# Recognition of an intradiol dioxygenase domain by a nanobody

A proline, set between a glycine and a phenylalanine in a target loop, was the landmark of this binding site. The target was a bacterial intradiol ring-cleavage dioxygenase domain-containing protein, and the binder was a nanobody of 118 residues.

Target sequence: MLRIATIIGALAVSFGASAQPSCGAPTPRDAEGPFYKAGAPLRASLAEAGTKAERLVLTGRVLARDCEPLPNALLDFWQADERGEYDNAGFRYRGQLRADAEGRYRVETVMPGLYPGRPRHIHVKVQGAAGGRVLTTQIYFGDSAAPARLVAKTGRGKGALQAAFDFVLQ

Starting nanobody: EVQLQASGGGLVQPGGSLRLSCAASGITISTAFMSWYRQAPGKQREVVATIFGLGKTRYQDSVEGRFTISRDMAKNTVYLQMNSLKPEDTAVYFCNALVVGPRAVEYWGQGTQVTVSS

In silico complex, binder last:
């Protein structure tokens, strides 16, 4: 006697790398420089209240090499202020945040000023999983001297400069 | 070719002192930002002290007042004087040179082990 069990099977839909476009090579490392400080506060807004500096919204995703999002990835940002000066005594224009369940991140800040001898840039450390490798790199903004692989896509909207940059981790 | 040779590490008791040296070749140390970094087991490498091109210095909060970065231009050598050493100062210490420009270029020396233990 055949027993017909009604299997209400949830089909696990895998969003594996084989079904999605390649993300390409991992994001290149870049110089840390001497101004990194550990222990920045958890926050997604680095801009000071009432600033008149050019506002910048930086967005993107943290991905593995196979385009899988890396949820809860830790991003640790630091940059010069609008005049090109780092706050080394405190944590102005420094902050950490976690990517969301889809590996997305959003930072509200200002366009960094020119540090002497450098194009405009934002420093970042990115770690996809606790205890994993840390990527240290920089994000650049359209300057001809900037490393091409590290230039954010920029546009204007909502009263601010918009910048998009995806991280591809090893 | 740029080379940074770090030396002077060793085993020392808490409260003791060590002096690290970084002999540079292929670069003039006054044209770069010279830094000491350290990496403790299981931790990320962190900047400890920097001497900038014009001689201004900067320290990580945890070492300020105990460590002194200095340089000897004639020997093209950077020093880290480490006083009042604590167990948490145990790490591999690295010399670093940063040439600031449109493409910031970073050079690393080999590490020297510092162990602070009773």
């Amino acid at each position: 006697m055949l027993r017909i069990a009604t299997i209400i099977g949830a089909l696990a839909v895998s969003f594996g790398a084989s079904a999605q476009p390649s993300c390409g090579a991992p994001t290149p490392r870049d110089a840390e420089g001497p101004f990194y400080k550990a222990g920045a506060p958890l926050r997604a807004s680095l801009a000071e209240a009432g600033t008149k500096a050019e506002r910048l919204v930086l967005t993107g995703r943290v991905l593995a090499r196979d385009c899988e999002p890396l949820p809860n990835a830790l991003l640790d940002f630091w940059q010069a202020d609008e005049r090109g000066e780092y706050d080394n005594a405190g944590f102005r224009y420094r902050g950490q945040l976690r990517a969301d369940a889809e590996g997305r991140y959003r930072v509200e800040t200002v366009m960094p000023g020119l540090y002497p001898g450098r194009p405009r840039h934002i420093h970042v450390k990115v770690q996809g999983a606790a205890g994993g490798r840390v990527l240290t790199t920089q994000i650049y903004f359209g300057d001809s001297a900037a490393p091409a692989r590290l230039v954010a896509k920029t546009g204007r909207g909502k009263g601010a400069l918009q910048a998009a940059f995806d991280f591809v981790l090893q | 070719e740029v080379q940074l040779q770090a030396s002077g590490g060793g085993l020392v008791q808490p409260g003791g002192s060590l002096r690290l040296s970084c002999a540079a070749s292929g670069i003039t140390i006054s044209t770069a930002f010279m830094s000491w970094y350290r990496q403790a087991p299981g931790k990320q490498r962190e900047v400890v002290a920097t001497i900038f091109g014009l001689g201004k210095t900067r320290y990580q909060d945890s070492v300020e007042g105990r460590f002194t970065i200095s340089r000897d231009m004639a020997k093209n050598t950077v020093y880290l004087q480490m006083n009042s050493l604590k167990p948490e100062d145990t790490a591999v210490y690295f010399c670093n040179a940063l040439v600031v420009g449109p493409r910031a270029v970073e050079y690393w020396g080999q590490g020297t082990q510092v162990t602070v233990s009773s």

Every structure and change in binding described here was computed, not measured. Residues are numbered sequentially along each chain, not by an antibody scheme.

In the starting model, that proline, target P34, was surrounded by binder F33, T50 and F52, while binder R58 hydrogen-bonded to its backbone. The nanobody's third binding loop, CDR3, reached target A31, R118 and P147. Each design made one edit to the baseline, meaning the best nanobody so far, and was compared with it.

## S35G in CDR1

Binder S35, which grazed target P34, was reduced to glycine. Predicted affinity for S35G was severely compromised.

The glycine held no steady contact. Binder F33 gained packing on target F35, but binder F52 left target P34 and F35, and binder R58 lost its hydrogen bond to target N88. The serine may have helped organize the surface around the proline, and it was retained.

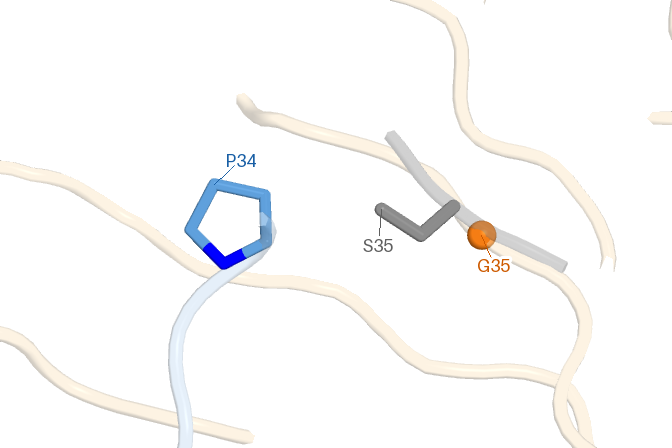
Binder edit S35G beside target P34, with the old side chain in gray, the new residue in orange and the target in blue. The close-ups each come from a single predicted structure, whose polar contacts are dashed; a bond that most other predictions lack is treated as absent in the text.

## L98F in CDR3

Binder L98 lightly brushed target A31, G33 and P34 before it was exchanged for phenylalanine. L98F was expected to improve binding, and it became the baseline.

The ring packed against target A31 and G33. Binder E106 gained a hydrogen bond to the backbone of target E32, although binder A104 came away from target R118. Alanine and glycine leave the main chain accessible, and a broad, flat ring probably covered it better than leucine did.

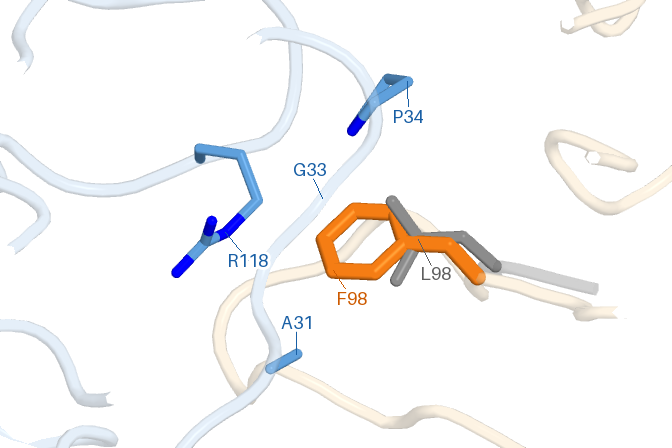
Binder edit L98F with target A31, G33, P34 and R118.

## R103W in CDR3

Tryptophan replaced binder R103, which in this baseline only skimmed target A145. According to the model, R103W likely diminished binding by a wide margin.

The indole settled on target A145, but binder E106 lost its bond to the backbone of target E32. The bulky ring may have displaced CDR3, or the charge may have mattered more than arginine's sparse contacts suggested. Arginine stayed.

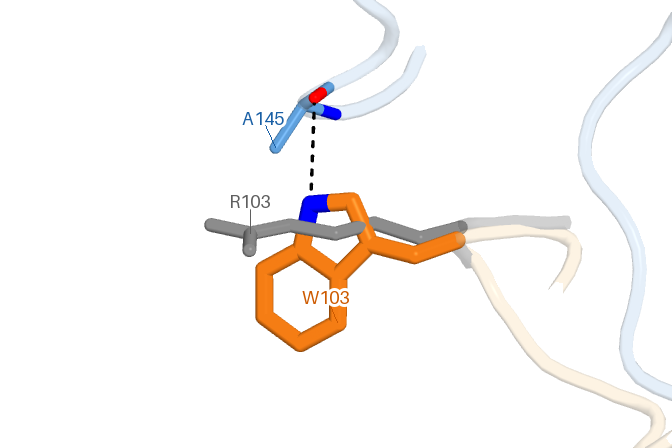
Binder edit R103W beside target A145.

## T50K in CDR2

Binder T50, which rested against target P34, was changed to lysine. With T50K in place, the nanobody was predicted to bind much more loosely.

Lysine still met the proline, and new hydrogen bonds joined binder Y37 to target E32 and binder Q44 to the backbone of target G132. However, binder Y37 released the backbone of target G33, and binder F33 left target Y115. The long, charged side chain probably disturbed a close fit, and the edit was dropped.

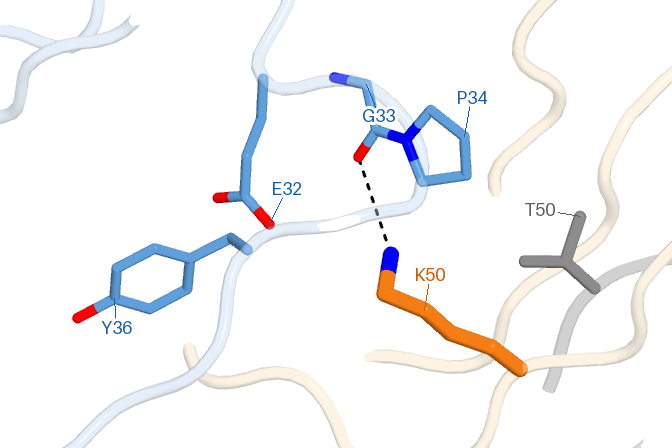
Binder edit T50K with target E32, G33, P34 and Y36.

## R58Y in CDR2

In this baseline binder R58 lay against target N88, and the edit made it a tyrosine. Computed affinity for R58Y was compromised, so arginine remained.

Tyrosine also packed on target N88, leaving nothing in the contacts to explain the decline. Lost charge or flexibility was a possible cause.

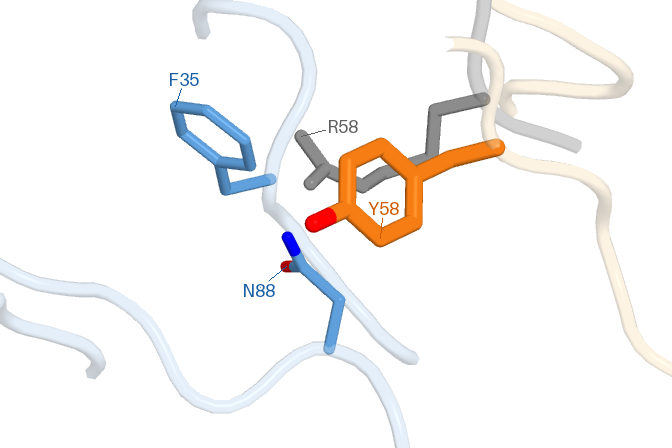
Binder edit R58Y with target F35 and N88.

## G101D in CDR3

Aspartate took the place of binder G101, whose backbone hydrogen-bonded to target R118. G101D was expected to weaken binding greatly and was set aside.

The variant could not be placed reliably on the target, so its contacts were unknown. An acid near an arginine can look attractive, but glycine permits tight turns and close approaches, either of which this loop may have needed.

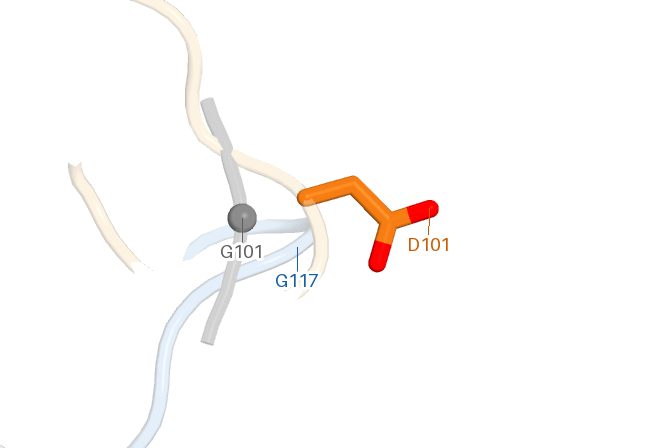
Binder edit G101D near target G117.

## P102D in CDR3

Binder P102, in glancing contact with target G117, P119, D143 and A145, was changed to aspartate. The model indicated that P102D likely diminished binding.

Aspartate merely brushed target G117, R118, P119, Y140 and S144, while binder R45 came close to the similarly charged target R29. That repulsion, or a loop loosened without its proline, could have been responsible. The baseline stood.

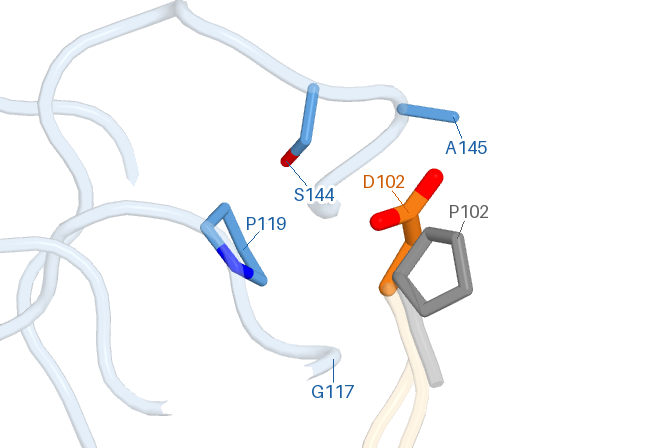
Binder edit P102D with target G117, P119, S144 and A145.

## F98I in CDR3

The ring of binder F98, lying over target A31 and G33, was exchanged for isoleucine. Once it carried F98I, the modelled nanobody held the target far more loosely.

Isoleucine packed only on target G33, and the bond from binder E106 to the backbone of target E32 disappeared. Hydrophobicity alone seemed insufficient, since neither leucine nor isoleucine matched the ring's coverage. Phenylalanine was kept.

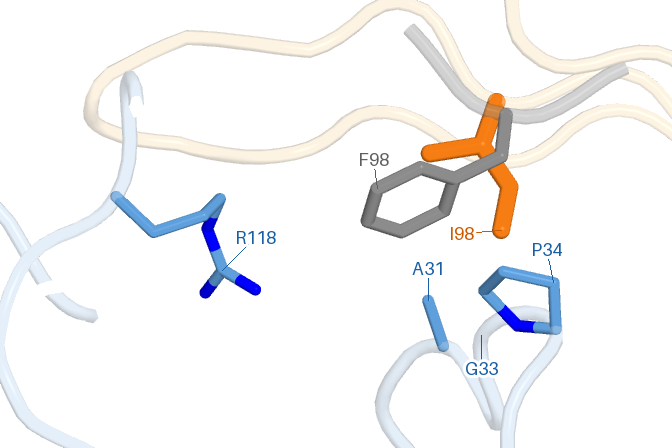
Binder edit F98I with target A31, G33, P34 and R118.

## V100N in CDR3

Binder V100, packed against target G117 and R118, was changed to asparagine. Predicted affinity for V100N improved, and the edit joined L98F in the baseline.

Asparagine kept the packing on target R118 and added a hydrogen bond to the backbone of target P116. Binder A104 also returned to target R118. The amide probably helped by offering a donor to a main-chain carbonyl, which valine's side chain could not do.

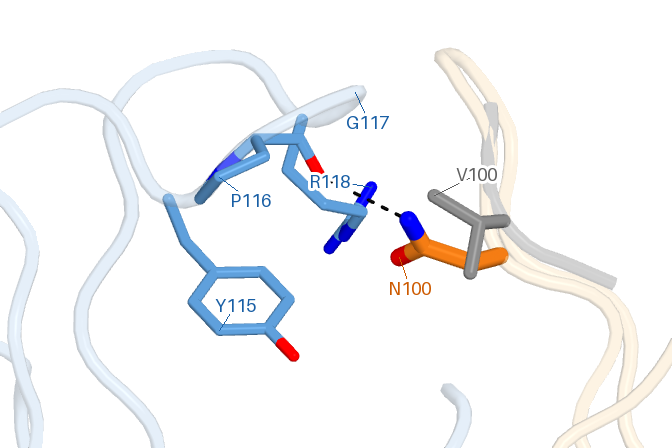
Binder edit V100N with target Y115, P116, G117 and R118.

## F98M in CDR3

Methionine replaced binder F98, which now covered target A31, G33 and P34. F98M was expected to weaken binding sharply and was not adopted.

Of that packing, only target G33 remained. Binder E106 lost its bond to that residue's backbone, although binder G101 gained a main-chain hydrogen bond with target G117. A flexible chain apparently substituted for the flat ring no more successfully than branched ones had.

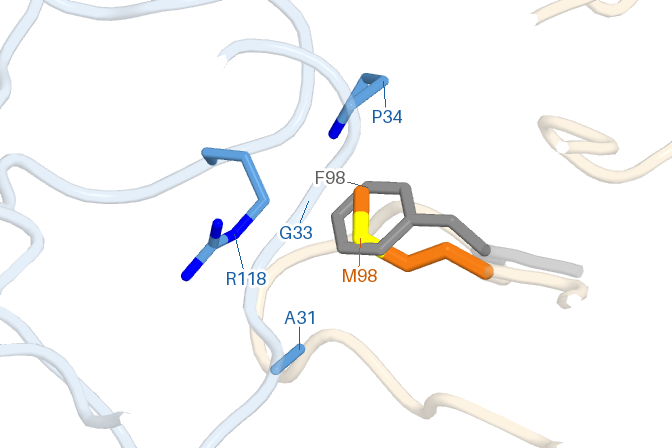
Binder edit F98M with target A31, G33, P34 and R118.

## R58Y in CDR2, revisited

Tyrosine was again substituted for binder R58, which in the current baseline bonded to the backbone of target P34 and lay against target F35 and N88. By the model's account, R58Y likely diminished binding severely.

Tyrosine retained only the contact with target N88. The penalty was larger than before, plausibly because arginine had more interactions to lose in this setting. The edit was again discarded.

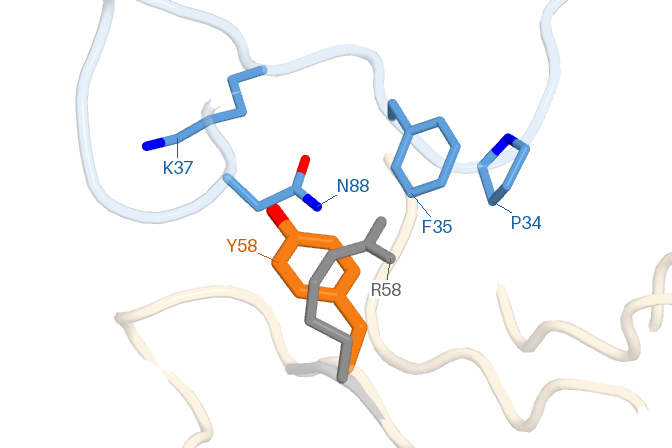
Binder edit R58Y with target P34, F35, K37 and N88.

## F52L in CDR2

Binder F52, pressed against target P34 and F35, was changed to leucine. The F52L nanobody was predicted to bind far less tightly, and the baseline was unchanged.

Leucine found no lasting contact, and binder A104 lost its packing on target R118. Aromatic rings pair well with proline and with one another, and the smaller leucine probably could not span both target residues.

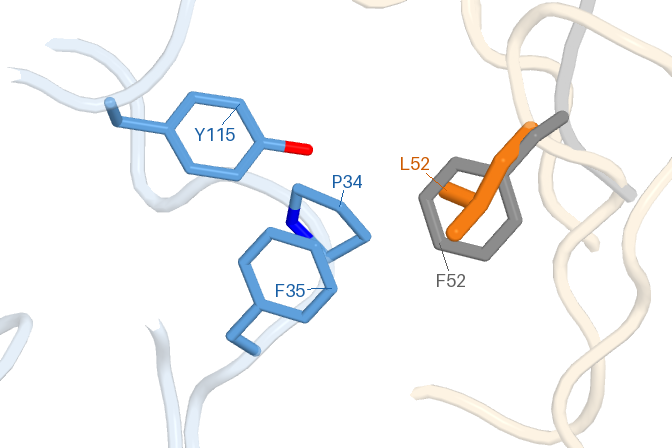
Binder edit F52L with target P34, F35 and Y115.

## E106H in CDR3

Histidine replaced binder E106, which packed on target A31 and E32 and hydrogen-bonded to the backbone of target E32 and G33. Modelled affinity for E106H was badly compromised, so glutamate stayed.

No dependable bound arrangement emerged. A carboxylate can accept hydrogen bonds from consecutive backbone NH groups, a geometry that histidine presumably could not reproduce.

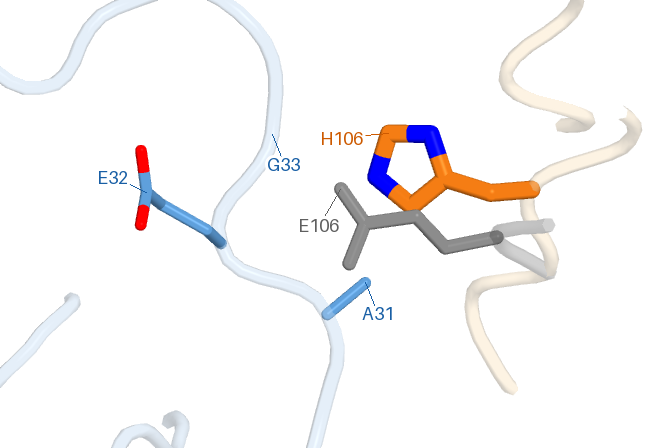
Binder edit E106H with target A31, E32 and G33.

## E106Q in CDR3

Binder E106, lying along target A31, E32 and G33, was next changed to glutamine, which has a similar shape but no charge. E106Q was expected to weaken binding greatly.

Glutamine kept only the packing on target A31. Binder F98 left target P34 and binder A104 left target R118, while binder Q44 gained contact with target V134. The loss of the backbone bonds with so similar a side chain suggested that the carboxylate itself mattered. The edit was dropped.

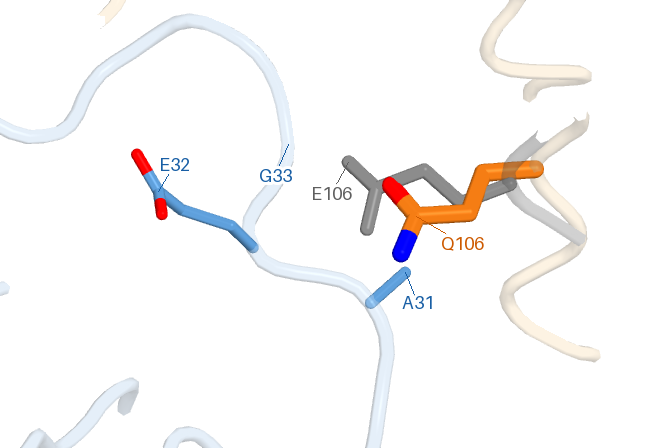
Binder edit E106Q with target A31, E32 and G33.

## E106I in CDR3

Isoleucine was then tried in place of binder E106, against the same stretch from target A31 to G33. With E106I, the computed hold on the target became much looser, and glutamate was retained.

The model gave no trustworthy placement for this design. A hydrocarbon side chain cannot accept hydrogen bonds, so the result was consistent with a need for the carboxylate.

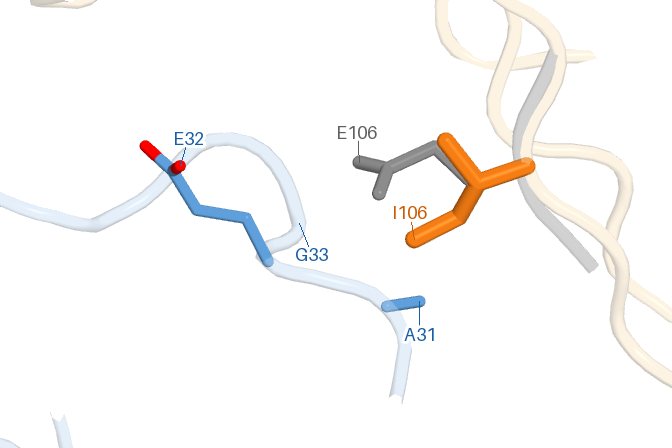
Binder edit E106I, laid onto the baseline's pose, with target A31, E32 and G33.

## T50Q in CDR2

Binder T50, still seated against target P34, was changed to glutamine. Predicted affinity for T50Q fell steeply, and threonine stayed.

Glutamine kept the packing and added a hydrogen bond to the proline's backbone, while binder Q44 met target V134. These gains did not explain the result. Since lysine had also fared poorly, the position may have lacked room for a long side chain.

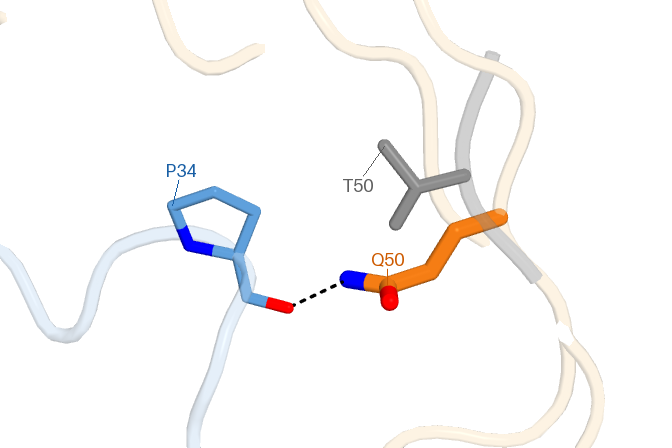
Binder edit T50Q beside target P34.

## N100T in CDR3

Threonine replaced binder N100, which bonded to the backbone of target P116 and leaned on target R118. From what the model showed, N100T likely diminished binding, so asparagine was kept.

Threonine only grazed target P116, G117 and R118, although binder G101 gained a main-chain bond with target G117. Polar but as short as valine, it probably could not reach the carbonyl.

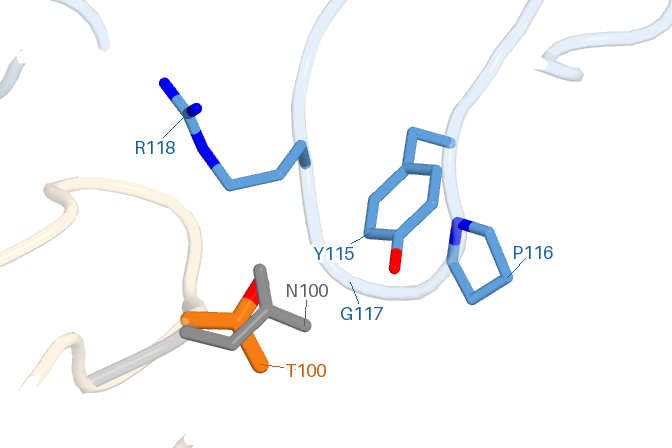
Binder edit N100T with target Y115, P116, G117 and R118.

## The resulting nanobody and the target's preferences

The best design overall carried L98F and V100N. It was predicted to bind better than the starting nanobody, and its interface was modelled with confidence.

Final nanobody: EVQLQASGGGLVQPGGSLRLSCAASGITISTAFMSWYRQAPGKQREVVATIFGLGKTRYQDSVEGRFTISRDMAKNTVYLQMNSLKPEDTAVYFCNAFVNGPRAVEYWGQGTQVTVSS

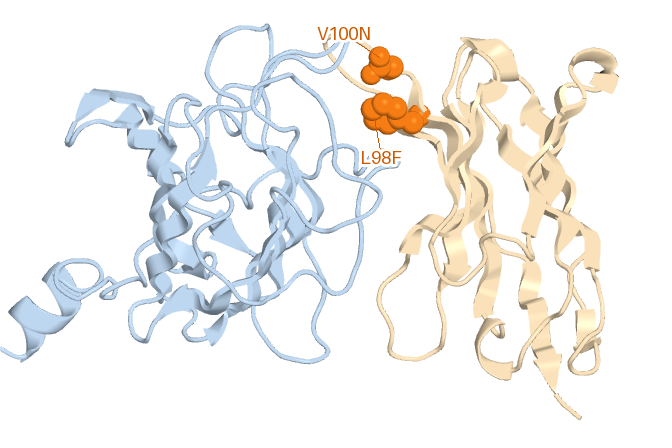
The whole final complex, with the target in pale blue, the binder in pale orange and the side chains from L98F and V100N as orange spheres.

The predictions favored a binder that enclosed target P34 with aromatic rings and satisfied the backbone nearby. Binder F33, F52 and F98 supplied the rings, with compact S35 and T50 alongside. Binder E106 offered a carboxylate to the main chain of target E32 and G33, binder R58 bonded to that of target P34, and binder Y37 to that of target G33. Binder F33 and Y37 were never edited, so their roles rested on contacts alone.

Along target P116 to R118, the predictions favored an amide at binder position 100, followed by glycine and proline. They also preferred arginine to tryptophan at binder position 103, where the final model showed a salt bridge with target D30, a hydrogen bond to target Y140 and packing on target P147.

The binder edits to avoid, by these predictions, were aliphatic replacements at 52 or 98, long side chains at 50, glycine at 35, tyrosine at 58, aspartate at 101 or 102, and removal of the carboxylate at 106. Both retained edits appeared to fit the target's exposed loop backbone more closely, one by covering it with a ring and the other by donating a hydrogen bond.